# Fitting Two Helices to an Aromatic Surface on a PH Domain-Containing Protein

The target is a PH domain-containing protein from *Actinoplanes regularis*. Its binding site is a problem in mixed chemistry. Trp37, Tyr38, Trp41, Phe43, Phe59 and Trp99 offer broad aromatic surface, which favors apolar partners. Beside them runs a proline-rich loop, Glu30 to Gly36, with exposed backbone that can take hydrogen bonds, while Arg77 adds a positive charge. A binder must cover the rings without neglecting the polar groups between them.

Target sequence: MHDGKTDGDSFTTRGGVAFVDRAATPQRLEPAPAGGWYVTWPFARLRVDAHGVEIASMFGDVTVTRDNLVSISRFRRVPVLSDGFKFVVADRDDAVVFWALNPSTVLRRLREHHWPVRGDA

The binder is a 69-residue minibinder that meets this site with two helices joined by a short loop.

Starting binder sequence: GEEEKKKFLLIVKSDLAGMKEFFEKIEEYYKSGKISKERFELHKKGHELQLKLFIEYAKGTLKEIEAKQ

In silico complex, binder last:
Amino acid sequence: MHDGKTDGDSFTTRGGVAFVDRAATPQRLEPAPAGGWYVTWPFARLRVDAHGVEIASMFGDVTVTRDNLVSISRFRRVPVLSDGFKFVVADRDDAVVFWALNPSTVLRRLREHHWPVRGDA
Amino acid sequence: GEEEKKKFLLIVKSDLAGMKEFFEKIEEYYKSGKISKERFELHKKGHELQLKLFIEYAKGTLKEIEAKQ
């Protein structure tokens, strides 16, 4: 039983990641200006807790904190199930989009830990 | 089950489309001079490798879904 401790310490899921222009939208997908990278599902990982959001892949880790966060927005590209979240942080020149198989769970966990998520970009 | 398999195949289709679209934009960046030839060649090799790995991983996942039945 896990009831001796508050659940929700962290949430982890697999997905994909793309490094994009900060101004990129789902309708106008733009790689980061210096040449962004794409990591297909399931080779990226998202971890969410009260202290931060960590996005890990072969191209390194992106750490989102309360101090460096600029914005989190939905990044919905198509009518198919692939659905994502765009993270803009102050200490990067690009933005990071994380694609999830379970986007409604990701959204709920982000909000549960009080990470502000805006609607579509 | 068949529902889980159907949902997974839609996700496969979507991710393949995303990989293709992203790489097409990288090609545009190269043609317009925004990235070097060296950077483009790394992206091209990465795209080809990730496509291969994705297909292999998706096949394995599909087998796992089918084995649950």

Nothing here was measured in a laboratory: the structures were modelled, and each effect on binding was judged by computation. Each mutant was built from the best design so far, called the parent.

## Helix 2 against Trp37 and Trp41

The first mutant combined Ile26Met in helix 1 with His43Gln and Phe54Tyr in helix 2. Predicted affinity fell sharply, and the parent was kept. In the parent, Ile26 met target Pro31, His43 lay against Gly36 and Trp37, and Phe54 covered Thr40 and Trp41. The mutant could not be placed reliably on the target, so its new contacts are unknown and the loss cannot be assigned to any one mutation.

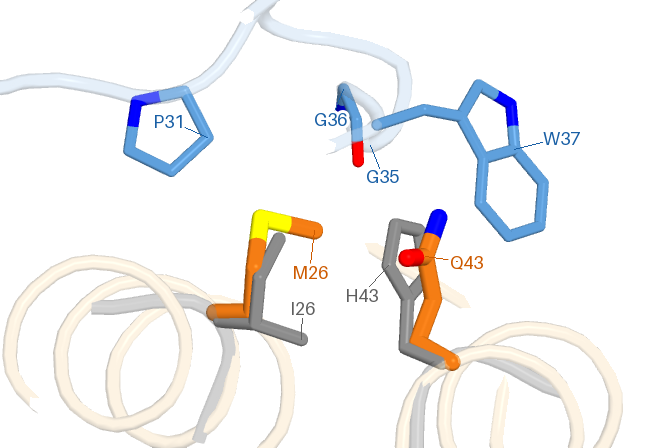
Binder mutations His43Gln and Ile26Met laid onto the parent's pose near target Pro31, Gly35, Gly36 and Trp37, with old side chains gray, new ones orange and target residues blue. Dashes in these pictures mark polar contacts in a single prediction; a bond that most other predictions lack is treated as absent in the text.

The next mutant carried Lys34Met in the loop, with Arg39Tyr and Phe54Tyr in helix 2. These mutations together were predicted to diminish binding greatly, so the parent stayed. Lys34 had only grazed target Pro33, whereas Arg39 rested on Trp37 and Phe54 on Thr40 and Trp41. Again the model gave no trustworthy placement. Phe54Tyr perhaps put a polar hydroxyl where an apolar ring had been, but its share is unresolved.

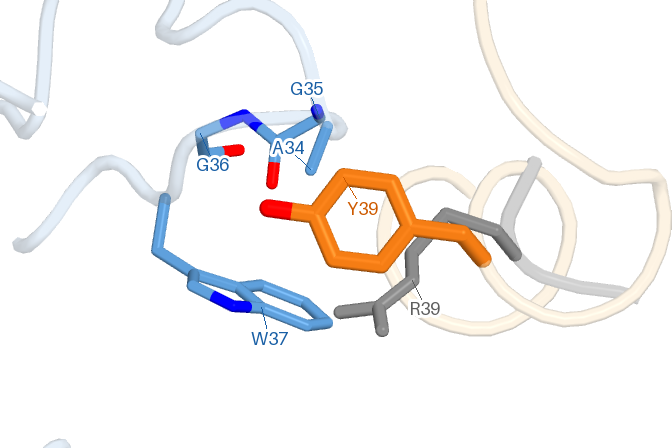
Binder mutation Arg39Tyr laid onto the parent's pose near target Ala34, Gly35, Gly36 and Trp37.

## Helix 1 beside Arg77, Trp41 and the proline loop

Glu21Arg in helix 1 was then paired with Arg39His in helix 2. Predicted affinity fell, though less drastically, and the parent remained. Glu21 had formed a salt bridge with target Arg77 and touched Leu29; Arg21 held no lasting contact. His39 only brushed Ala34 and Gly35, losing Trp37. Binder Asp15 also exchanged a hydrogen bond to Tyr38 for one to Trp99. Placing positive charge near Arg77 probably hurt, although Arg39His may have contributed.

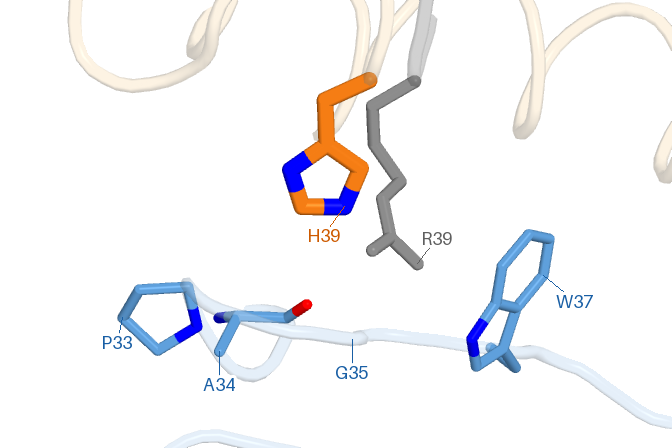
Binder mutation Arg39His near target Pro33, Ala34, Gly35 and Trp37.

Phe8Leu, near the start of helix 1, was joined by His43Asp in helix 2. The pair brought a large drop in predicted affinity, leaving the parent in place. Phe8 had packed against target Trp41, and His43 against Gly36 and Trp37. Leucine lacks an aromatic ring and aspartate adds negative charge, so either change may have suited these tryptophans poorly. With no dependable pose, the two effects cannot be separated.

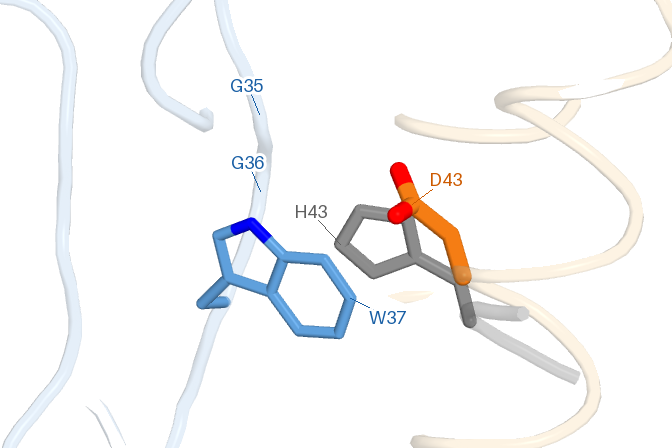
Binder mutation His43Asp near target Gly35, Gly36 and Trp37.

Another mutant held Phe22Ile in helix 1, plus His43Tyr and Gln50Ser in helix 2. Binding was predicted to diminish severely, and the parent was retained. Phe22 had been a hub, touching target Ala18, Leu29, Pro31, Gly36, Trp37 and Tyr38. Gln50 had hydrogen-bonded to the backbone of Tyr38 and Thr40. The smaller isoleucine probably covered less of that pocket, but the mutant's placement was too uncertain to show it, and the other mutations may have mattered too.

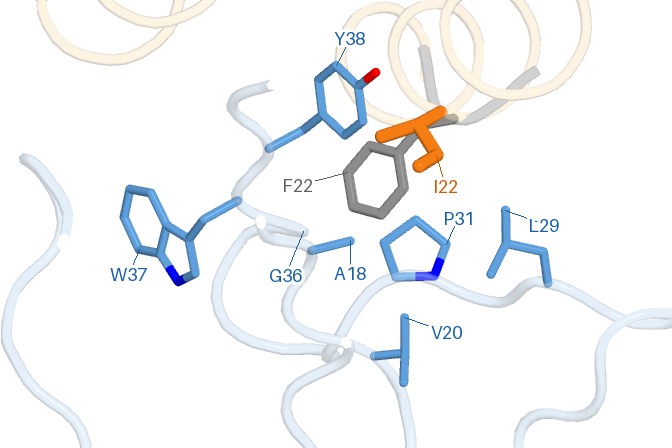
Binder mutation Phe22Ile near target Ala18, Val20, Leu29, Pro31, Gly36, Trp37 and Tyr38.

## The middle of helix 2

Gly46Gln and Gln50Met changed two neighboring positions on helix 2. Predicted affinity rose, and this mutant became the new parent. Gly46 had made no lasting contact; Gln46 lay against target Trp37 and Phe59 and hydrogen-bonded to the backbone of Tyr38. Met50 gave up Gln50's backbone hydrogen bonds but packed on Tyr38, Val39 and Thr40. Asp15's hydrogen bond to Tyr38 was lost. The added side-chain surface likely helped, though the two contributions were not separated.

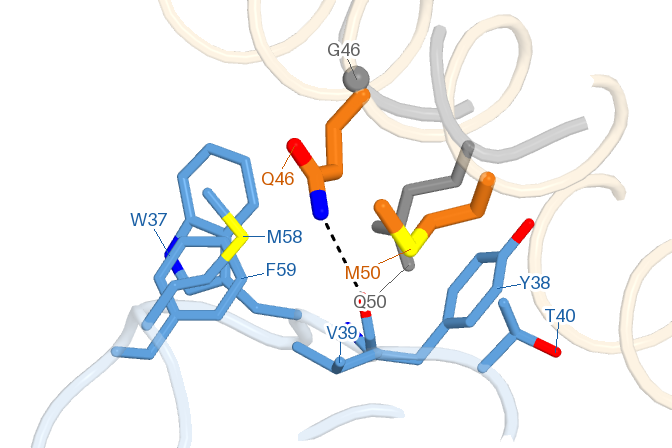
Binder mutations Gln50Met and Gly46Gln near target Trp37, Tyr38, Val39, Thr40, Met58 and Phe59.

Ile35Thr in the loop and Gln46Arg in helix 2 came next. They were predicted to diminish binding greatly, so the parent did not change. Ile35 had merely skimmed target Pro33, and Thr35 touched nothing steadily. Arg46 still packed on Trp37 and Phe59 but lost the hydrogen bond to Tyr38's backbone; elsewhere, binder Leu10 left Leu81. These modest shifts do not fully account for so large a fall.

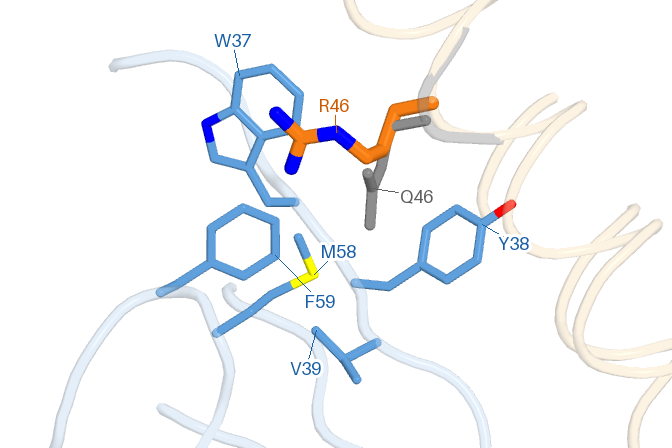
Binder mutation Gln46Arg near target Trp37, Tyr38, Val39, Met58 and Phe59.

## Helix 1 across Trp99, Trp41 and Pro31

Ser14Ile, Asp15Pro and Tyr29Lys all altered helix 1. Together they were predicted to boost binding by a wide margin, and the mutant became the parent. Ser14 had lightly touched target Val80 and Ser82, while Ile14 packed on Trp99. Asp15 traded its hydrogen bond to Ser82 for Pro15's contact with Trp41. Tyr29 had hydrogen-bonded to Glu30 and to Pro31's backbone; Lys29 hydrogen-bonded to the backbone of Pro31 and Ala32 and still packed on Pro31.

Nearby, Ala17 reached Pro79, and Glu21 and Phe22 reached Val80, at the expense of Leu10 on Leu81, Glu21 on Leu29 and Phe22 on Trp37. Replacing polar side chains with apolar ones beside tryptophans is a plausible source of the gain, but no mutation was tested alone.

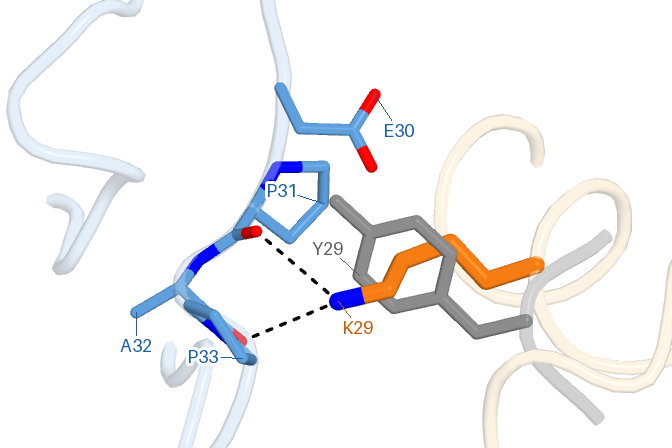
Binder mutation Tyr29Lys near target Glu30, Pro31, Ala32 and Pro33.

## Helix 2 at Phe43

Leu53Ile and Tyr57Phe were made together in helix 2. Predicted affinity was essentially unchanged, and the parent was kept. Ile53 packed on target Phe43 just as Leu53 had, and Phe57 covered Trp41, Pro42 and Phe43 just as Tyr57 had. Both swaps preserved apolar bulk, which probably explains the tie, although small opposing effects could have cancelled.

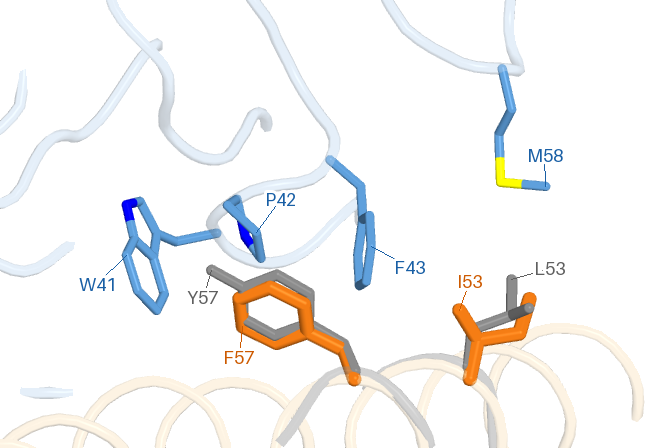
Binder mutations Tyr57Phe and Leu53Ile near target Trp41, Pro42, Phe43 and Met58.

## The glycine turn beside Trp37

Arg39Lys and His43Gln again tested helix 2 near the loop. Predicted affinity fell steeply, so the parent stood. Arg39 had only lightly touched target Ala34, Gly35 and Trp37, and Lys39 kept no steady contact. His43 had hydrogen-bonded to Gly35's backbone and packed on Gly36 and Trp37; Gln43 kept only a hydrogen bond to Gly36's backbone. Phe22 regained Trp37 but left Val80, Ala17 left Pro79, and Lys29 exchanged its bond to Ala32's backbone for a salt bridge with Glu30. Losing the histidine ring from Trp37 may have been costly.

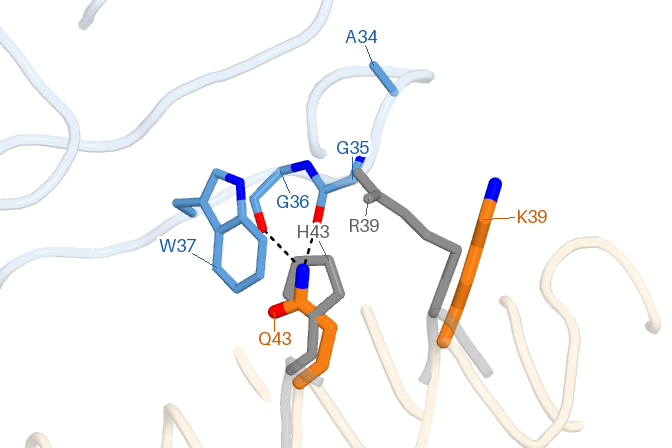
Binder mutations His43Gln and Arg39Lys near target Ala34, Gly35, Gly36 and Trp37.

## Helix 1 from Trp99 to Pro31

Ile14Trp, Ile26Glu and Lys29Ile were combined in helix 1. Predicted affinity fell, and the parent was retained. Trp14 moved from target Trp99 to Pro79 and Leu81. Glu26 barely met Pro31, which Ile26 had packed against, and Ile29 lost the contacts Lys29 had made with Pro31 and Ala32. Ala17, Glu21 and Phe22 also lost contacts with Pro79 or Val80, while Arg39 gained a hydrogen bond to Ala32's backbone. A charged Glu26 probably suited Pro31 poorly, but the blame is shared.

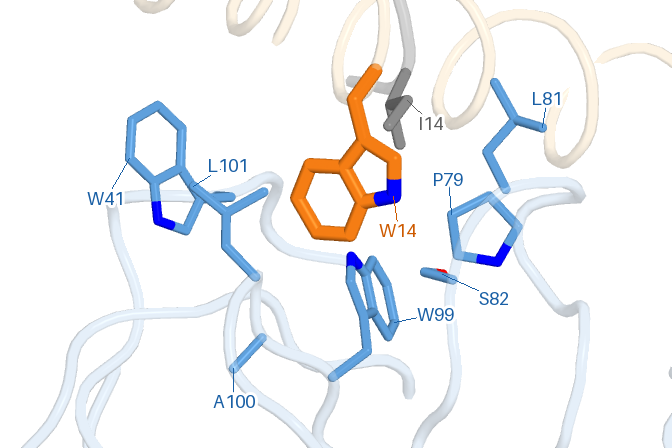
Binder mutation Ile14Trp near target Trp41, Pro79, Leu81, Ser82, Trp99, Ala100 and Leu101.

Gly18Phe and Phe22Leu in helix 1 were joined by Arg39Ile in helix 2. The mutant suffered a large predicted loss of affinity, and the parent stayed. Gly18 had sat lightly beside target Tyr38, Pro79 and Val80; Phe22 had packed on Ala18, Leu29, Pro31, Gly36, Tyr38 and Val80. A bulky Phe18 may not have fitted, but without a reliable pose neither that nor the effect of Leu22 or Ile39 can be confirmed.

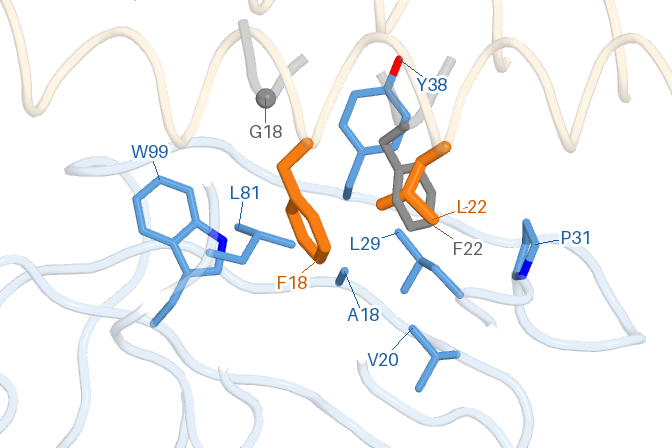
Binder mutations Phe22Leu and Gly18Phe near target Ala18, Val20, Leu29, Pro31, Tyr38, Leu81 and Trp99.

## Met50, Met19 and their neighbors

Arg39Met and Met50Arg were paired in helix 2. Binding was predicted to diminish drastically, so the parent was unchanged. Met50 had packed on target Val39, Thr40, Phe43 and Met58. A charged arginine likely fitted that mostly apolar patch badly, though the model could not settle on a pose and Arg39Met may have added to the loss.

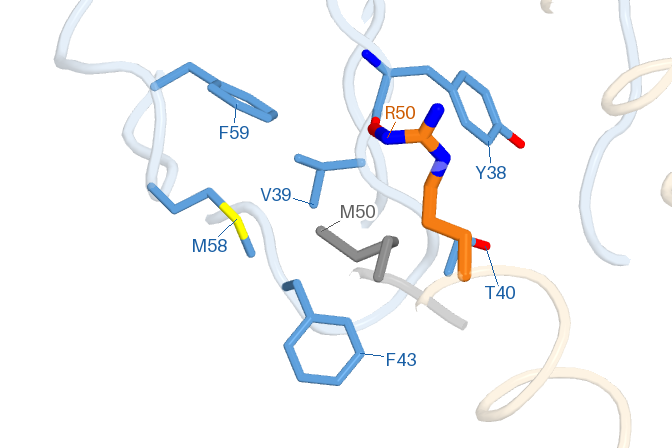
Binder mutation Met50Arg near target Tyr38, Val39, Thr40, Phe43, Met58 and Phe59.

Met19Phe in helix 1 accompanied His43Thr in helix 2. Predicted affinity dropped heavily, and the parent was kept. Met19 had packed on target Tyr38 and Thr40, while His43 had bonded to Gly35's backbone and covered Gly36 and Trp37. Threonine is smaller and has no aromatic ring, which may have weakened the second contact. The mutant's placement was unreliable, leaving Phe19's part unknown.

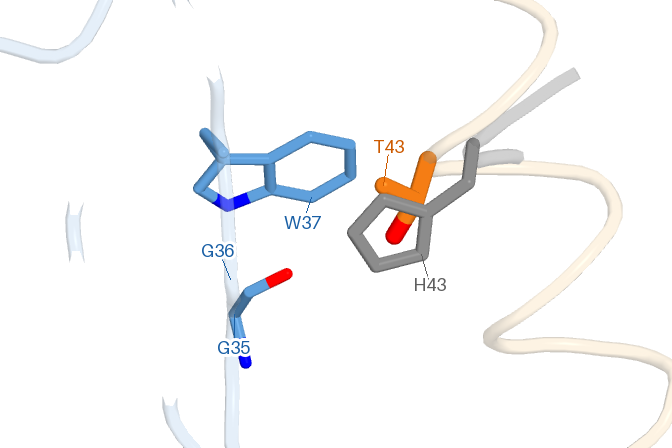
Binder mutation His43Thr laid onto the parent's pose near target Gly35, Gly36 and Trp37.

## Glu21 and Ala17 beside the Arg77 strand

Glu21Val in helix 1 was tested with Leu42Ile in helix 2. Predicted affinity held about level, and the parent remained. Val21 still packed on target Val80 but lost the salt bridge with Arg77. Ile42 packed on Trp37, which Leu42 had only brushed. Phe22 gained Trp37 and lost Val80, Ala17 lost Pro79, and Lys25 no longer sat close to like-charged Arg77. These gains and losses may have balanced.

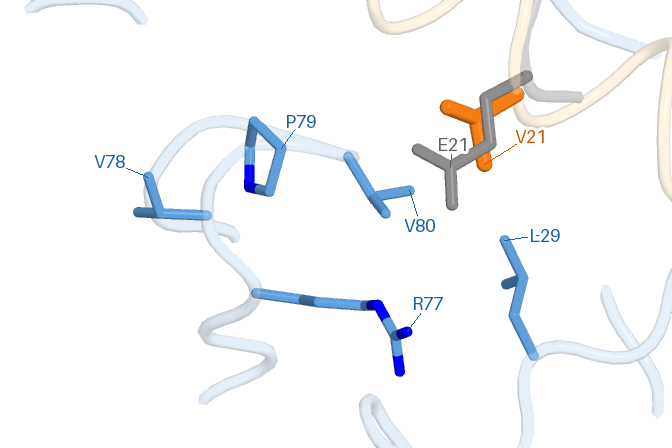
Binder mutation Glu21Val near target Leu29, Arg77, Val78, Pro79 and Val80.

Ala17Val in helix 1 was combined with Arg39Ala and Met50Val in helix 2. Predicted affinity fell sharply, and the parent was retained. Val17 lost target Pro79, Ala39 lost its light contacts, and Val50 touched Val39 and Phe59 but no longer Thr40, Phe43 or Met58. Ile14 also left Trp99, and Glu21 and Phe22 left Val80, despite new contacts from Pro15 to Thr40, Leu42 to Trp37 and His43 to Gly35. Valine's shorter side chain at position 50 may have contributed.

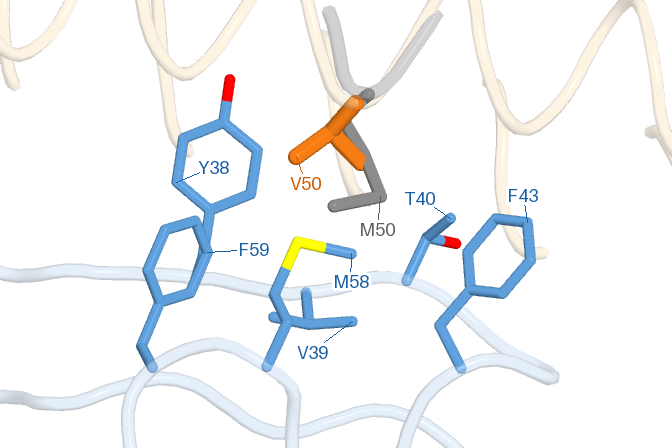
Binder mutation Met50Val near target Tyr38, Val39, Thr40, Phe43, Met58 and Phe59.

## The complete interface

The best design overall was the parent carrying Ser14Ile, Asp15Pro, Tyr29Lys, Gly46Gln and Gln50Met. Its predicted affinity was far above that of the starting binder.

Final binder sequence: GEEEKKKFLLIVKIPLAGMKEFFEKIEEKYKSGKISKERFELHKKQHELMLKLFIEYAKGTLKEIEAKQ

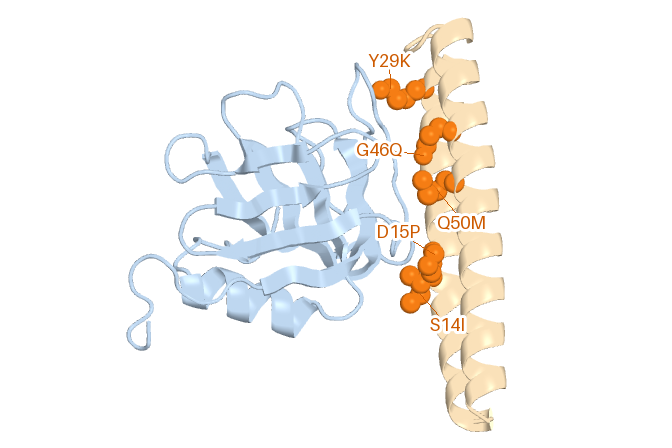
The whole final complex, with the target pale blue, the binder pale orange and the side chains that differ from the start shown as orange spheres.

## What this target wants from a binder

The predictions favor apolar side chains over the target's aromatic surface. In the best design, Ile14 met Trp99, Pro15 met Trp41, and Met50 covered Val39, Thr40, Phe43 and Met58. Arginine and valine at position 50 both came with large predicted losses, so a long, uncharged side chain looks the safer choice there. Phe22 is best left aromatic: isoleucine and leucine each appeared in much weaker mutants, always with companions.

Near Phe43, position 57 tolerated tyrosine or phenylalanine, and position 53 leucine or isoleucine. Phe54 seems worth keeping, since both mutants with tyrosine there fell, though never by that mutation alone.

The polar edges want selective partners. His43 should stay beside Gly35, Gly36 and Trp37; glutamine, aspartate, tyrosine and threonine all accompanied large falls. Gln46 and Lys29 suit exposed backbone at Tyr38 and the proline loop. Near Arg77, avoid adding positive charge; glutamate was favorable in the model but perhaps not essential, since valine held level alongside Leu42Ile. Arg39 touched the target only lightly, yet every mutant that replaced it fell. Because other mutations were always present, that is a reason for caution, not proof of its importance.